# Tuning a nanobody against an excisionase-family protein

Our target is an excisionase-family DNA binding domain-containing protein from Hyphomicrobiales.

Target sequence: MDSAVRDALIKDLTVSVETAGKAFGIGRNAAYAACANLQIPSVRIGGRIVVPTAPLRKMLGIDVGAQ

Starting nanobody, numbered sequentially along the chain: QVQLVETGGGLVQAGGSLRLSCATSGFTSGILIEGWYRQAPGKERELVASITNRGNLYYADSVKGRFTISRDNAKNTISLEMNSLKPDDTAVYYCNILRRSSTGPANWGQGTQVTVSS

Modelled complex:
Amino acid sequence: MDSAVRDALIKDLTVSVETAGKAFGIGRNAAYAACANLQIPSVRIGGRIVVPTAPLRKMLGIDVGAQ
Amino acid sequence: QVQLVETGGGLVQAGGSLRLSCATSGFTSGILIEGWYRQAPGKERELVASITNRGNLYYADSVKGRFTISRDNAKNTISLEMNSLKPDDTAVYYCNILRRSSTGPANWGQGTQVTVSS
Repeated sequence: MDSAVRDALIKDLTVSVETAGKAFGIGRNAAYAACANLQIPSVRIGGRIVVPTAPLRKMLGIDVGAQ
Repeated sequence: QVQLVETGGGLVQAGGSLRLSCATSGFTSGILIEGWYRQAPGKERELVASITNRGNLYYADSVKGRFTISRDNAKNTISLEMNSLKPDDTAVYYCNILRRSSTGPANWGQGTQVTVSS
């Protein structure tokens, strides 16, 4: 996993759908489809879709307390 | 092409247990996430539990501590053990997978009905 992507998952409350896709090793279109299919958790804020990092870290096995 | 068949649903009393099974067949290379989902009448489908290709587990808060997802690679199955069932768990349960090659809408099966009576 790219260190910039990992840092965003640890530091930010949400990430873009594209960034979440990079964390799983899939492209932008596949990531949007995965969000629409409920395979990647997402929320709509205004006119955009974002991915909360807390559930995403659990799915990816990222432990912010033990780094 | 991947095919998914859900089994194990039924009618149970509140407090009871069920074990759902999802048989996967066909092309299974590149699996990233395997998951169980549910859809109650009048509600949107929701993620219940998932397991990744690295073995990391996720549970929705509403089922945490009561449900267990597991994978048997020898049998190409994923299971959902459901304990302490509540009427609010009544739904059609579906399994699905995310593969690296997935690029479009998921192909959902017919699911398996779970009905929990009070």

Every structure and binding effect we discuss is a computational prediction, with no measurement behind it.

## N56A+L98Y

If we introduce N56A+L98Y into the binder, binding is predicted to weaken sharply. In the starting design, our incumbent, N56 in CDR2 hydrogen-bonds to the backbone of target L60 and rests against L60 and G61. L98 in CDR3 lies against target A34 and Q39. Alanine gives up the amide, tyrosine demands more room, and the variant finds no reliable pose. Either mutation could be responsible.

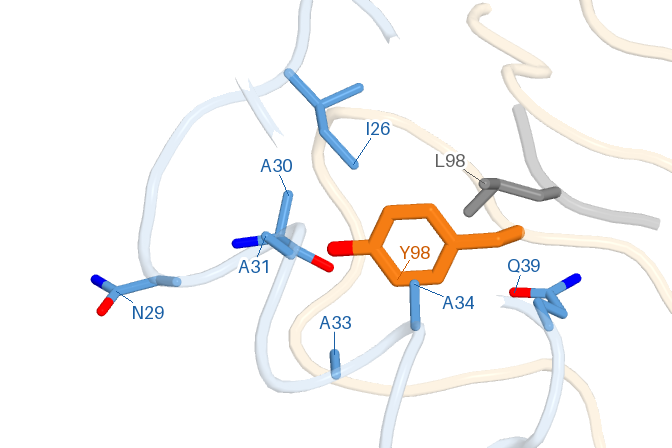
L98Y near target I26, A34 and Q39, with the old side chain gray, the new one orange and target residues blue. Throughout, dashed lines are the polar contacts of just the one model drawn; the text goes by what most predictions agree on, which may be fewer bonds.

## R99S+R100K+A106G

The R99S+R100K+A106G variant should, by prediction, bind less tightly than the incumbent. Within CDR3, R99 has no lasting contact and R100 only grazes target F24, G25 and I26, while A106 sits against target N37 and hydrogen-bonds to it through the backbone. Glycine might loosen that stretch, but the variant's placement is too uncertain to tell us.

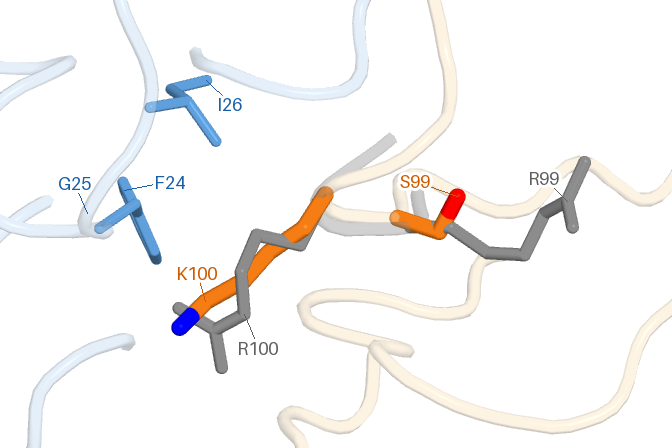
R100K and R99S, shown with target F24, G25 and I26.

## N56Y+I97S

Were the binder to take on N56Y+I97S, we would expect essentially no change in binding. Y56 still covers target L60 and G61, though the hydrogen bond goes, and framework Y37 picks up target Q39. In CDR3, S97 keeps the bond I97 made to Q39, plausibly because it uses the backbone. The incumbent stays.

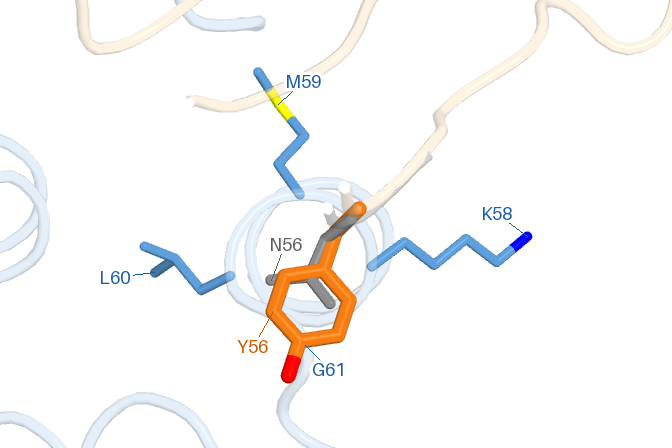
N56Y beside target K58, M59, L60 and G61.

## L32K+Y58L

If we introduce L32K+Y58L, predicted binding improves. In CDR1, L32 only brushes target F24 and I26, whereas K32 hydrogen-bonds to the F24 backbone. In CDR2, Y58 lies against target P55 and M59, and the smaller leucine meets target K58 and M59.

Notice the neighbours: binder T52 gains a hydrogen bond to the M59 backbone, and binder N56 leaves target L60 and G61 to bond and pack there too. Leucine may let the loop settle around this methionine, though we cannot divide the credit. This variant becomes the incumbent.

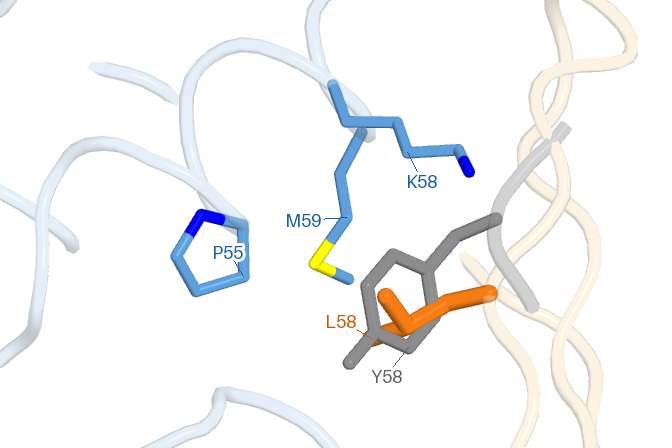
Y58L with target P55, K58 and M59.

## L57A+L58I

The L57A+L58I variant is expected to bind far less tightly than the incumbent. Binder position 57 skims target K58 before and after, and isoleucine touches target K58 and M59 just as leucine does. What disappears is the bond from binder K32 to target F24. Branching close to the backbone may unsettle CDR2, but the local contacts do not explain so large a drop.

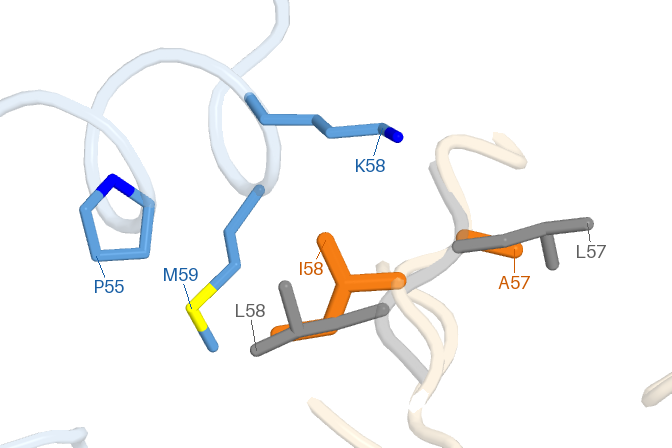
L58I and L57A with target P55, K58 and M59.

## L57F+L58D

Were the binder to take on L57F+L58D, the predicted result would be a heavy loss of binding. Phenylalanine adds bulk where L57 hardly reaches target K58, and aspartate replaces the leucine lying against K58 and M59. No dependable pose emerges. Despite the nearby lysine, a carboxylate is probably a poor partner for the greasy methionine.

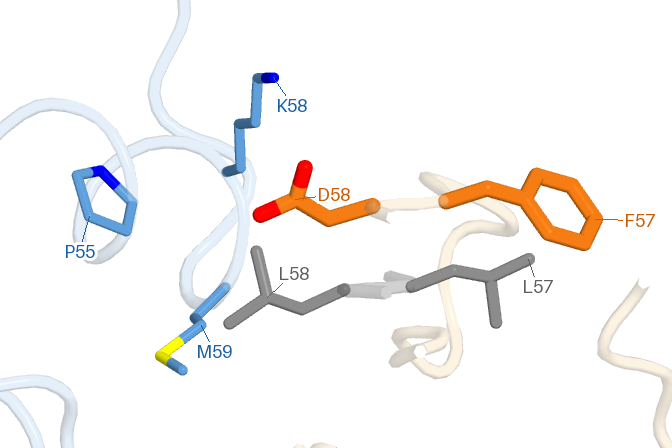
L58D and L57F near target P55, K58 and M59.

## N56G+L98E

If we introduce N56G+L98E, modelled binding falls steeply. Glycine removes the side chain that bonds to and packs against target M59. Glutamate puts a charge where L98 meets the nonpolar target residues I26 and A34. Both could be costly, and without a credible pose we cannot choose between them.

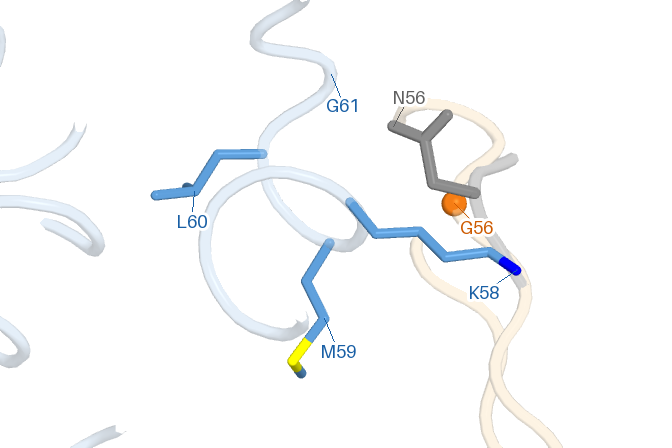
N56G, laid onto the earlier design's pose, with target K58, M59, L60 and G61.

## K32L+R99L+T103S

The K32L+R99L+T103S variant should bind far more tightly than the incumbent, the prediction says. Restoring L32 trades the hydrogen bond to target F24 for a glancing touch on F24 and I26. In CDR3, R99 only grazes target I26, L99 has no stable contact, and position 103 has none with either residue.

The contacts do not account for this gain; shedding positive charge or reshaping CDR3 might. We do learn that the K32 bond is dispensable. This is our new incumbent, carrying Y58L+R99L+T103S.

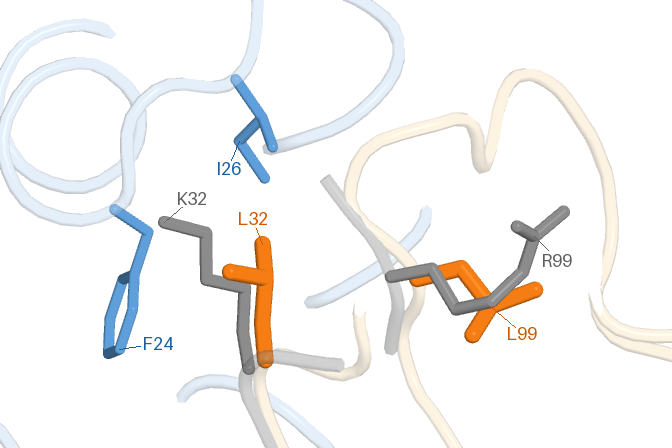
K32L and R99L with target F24 and I26.

## L57T+L58Y

Were the binder to take on L57T+L58Y, we would expect much weaker binding. T57 skims target K58, as L57 does. The incumbent's L58 now rests on target P55 and M59, and tyrosine keeps both while adding target K58. So touching more of the target need not help. Perhaps the ring fits less comfortably, but the contacts show no clear defect.

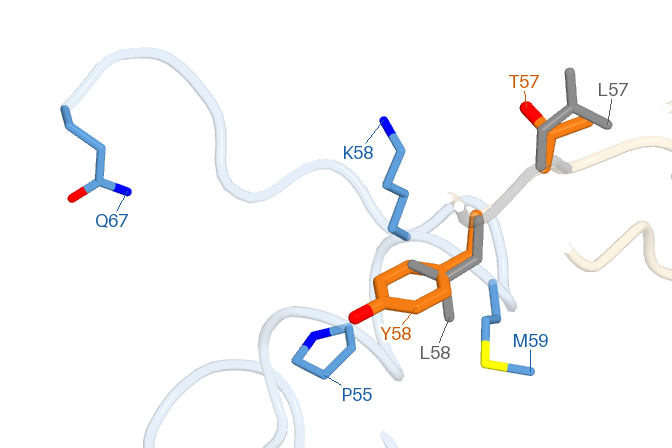
L58Y and L57T with target P55, K58, M59 and Q67.

## T52A+N96T+L98V

If we introduce T52A+N96T+L98V, binding is predicted to deteriorate badly, and the pose becomes uncertain. Alanine lacks the hydroxyl with which T52 can bond to the backbone of target M59. In CDR3, N96 only brushes target Q39, while valine shortens the leucine that reaches target A34 and Q39. Positions 52 and 98 are the likelier culprits, though neither is isolated.

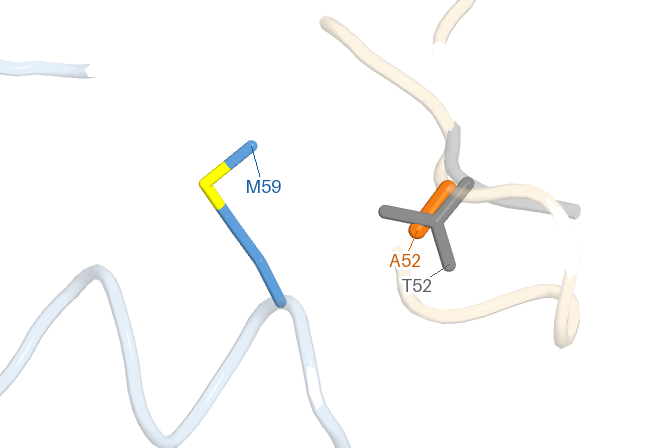
T52A, laid onto the earlier design's pose, beside target M59.

## L58Y+A106G

The L58Y+A106G variant is expected to bind much less tightly than the incumbent. Binder position 58 shifts from target P55 and M59 to target K58 and M59, and G106 retains only a trace of alanine's contact with target N37. Meanwhile, binder I33 and T52 both let go of M59, and binder N56 again bonds to target L60. Restoring tyrosine has now accompanied a large drop twice, which suggests that leucine suits this site better.

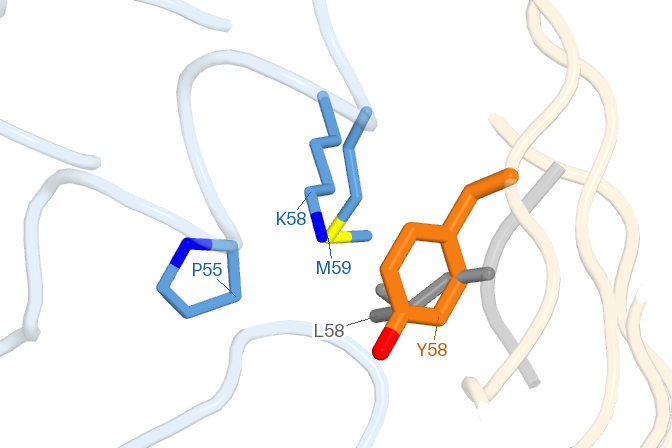
L58Y alongside target P55, K58 and M59.

## I33K+L58I

Were the binder to take on I33K+L58I, the computed result would be a severe loss of binding, with no trustworthy pose. I33 in CDR1 nestles against target F24 and M59, a hydrophobic spot where burying lysine is probably expensive. Isoleucine also replaces the leucine on target P55 and M59, and since it featured in an earlier loss, it may share the blame.

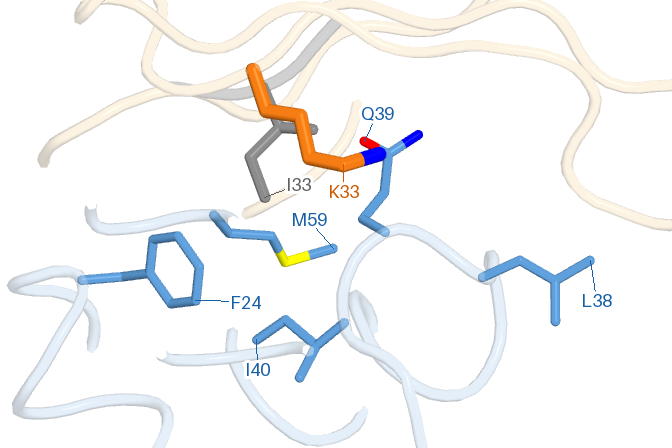
I33K among target F24, L38, Q39, I40 and M59.

## E34Q+L57T

If we introduce E34Q+L57T, binding is predicted to improve. Position 34 in CDR1 loses its charge and has no persistent target contact either way, while T57 still just skims target K58. Elsewhere, framework K64 is no longer close to target K58, which may relieve repulsion between the lysines. Yet binder L98 loses target Q39 and binder A106 stops packing against target N37, so the explanation is incomplete.

Both mutations enter the incumbent. Seeing T57 tolerated here also points toward tyrosine as the problem in L57T+L58Y.

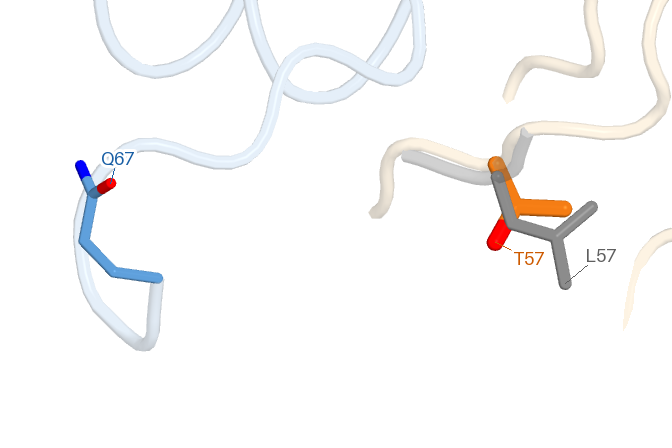
L57T with target Q67.

## T52S+L98I

The T52S+L98I variant should bind far less tightly than the incumbent, according to the prediction. Serine keeps a hydroxyl for the backbone of target M59 but drops threonine's methyl group. Isoleucine moves the branch of the side chain resting on target A34. These are conservative mutations, yet the variant cannot be placed with confidence, suggesting that exact shape matters at one or both sites.

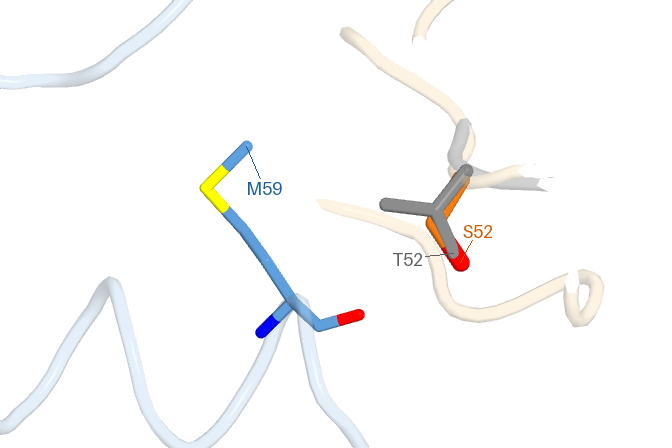
T52S, laid onto the earlier design's pose, next to target M59.

## L32G+T52S+N56T

Were the binder to take on L32G+T52S+N56T, we would expect a large loss of binding. Glycine removes a light touch on target F24 and I26 and may make CDR1 floppier. T52 and N56 each bond to and pack against target M59. Their replacements remain polar but are smaller, and may fail to reproduce that geometry. With no convincing pose, this remains an inference.

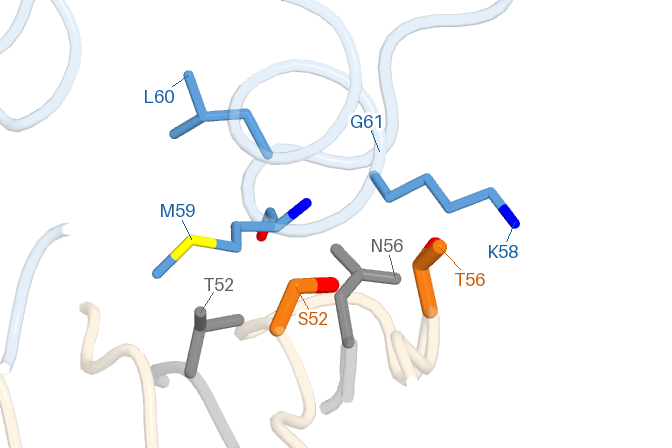
N56T and T52S near target K58, M59, L60 and G61.

## T52Y+N56F

If we introduce T52Y+N56F, predicted binding weakens greatly. Y52 spreads across target F24, M59 and L60, F56 meets target K58 and M59, and binder L32 now packs against F24. But the hydrogen bonds to the M59 backbone are gone, and binder L58 loses target P55. The added aromatic surface apparently cannot replace the polar fit. We keep the incumbent.

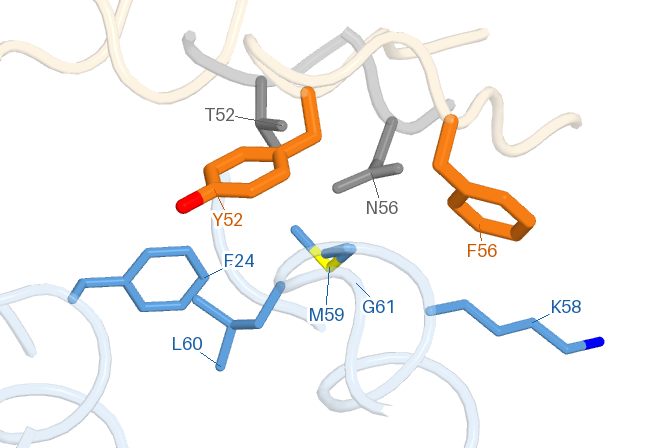
N56F and T52Y with target F24, K58, M59, L60 and G61.

## What this target wants

Our best design carries E34Q+L57T+Y58L+R99L+T103S. It has a confidently modelled interface and is predicted to bind far better than the start.

Final sequence: QVQLVETGGGLVQAGGSLRLSCATSGFTSGILIQGWYRQAPGKERELVASITNRGNTLYADSVKGRFTISRDNAKNTISLEMNSLKPDDTAVYYCNILLRSSSGPANWGQGTQVTVSS

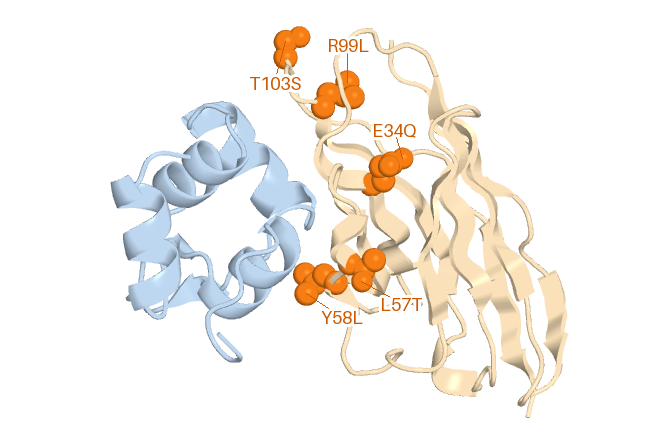
The whole final complex, target pale blue and binder pale orange, with side chains that differ from the start as orange spheres.

The predictions favor a binder gathered around target M59. Keep hydrophobic I33 against target F24 and M59, and leucine at binder position 58 against target P55, K58 and M59. Keep T52 and N56, compact polar residues that bond to the M59 backbone, although Y56 was tolerated in the starting background.

On the other side, framework Y37 and R45 lie against target L38, and framework W108 against target N37. Binder position 97 bonds to target Q39 through its backbone and appears to accept serine. L98, on target A34, looks worth preserving, since every variant replacing it lost a reliable pose.

The predictions argue against charge at binder positions 33, 58 and 98, tyrosine or isoleucine at 58, smaller residues at 52, paired aromatics at 52 and 56, and glycine at 106. These mutations all came with others, so each warning is an inference. Finally, look beyond the direct contacts: the largest predicted gain came from mutations at positions that scarcely touch the target.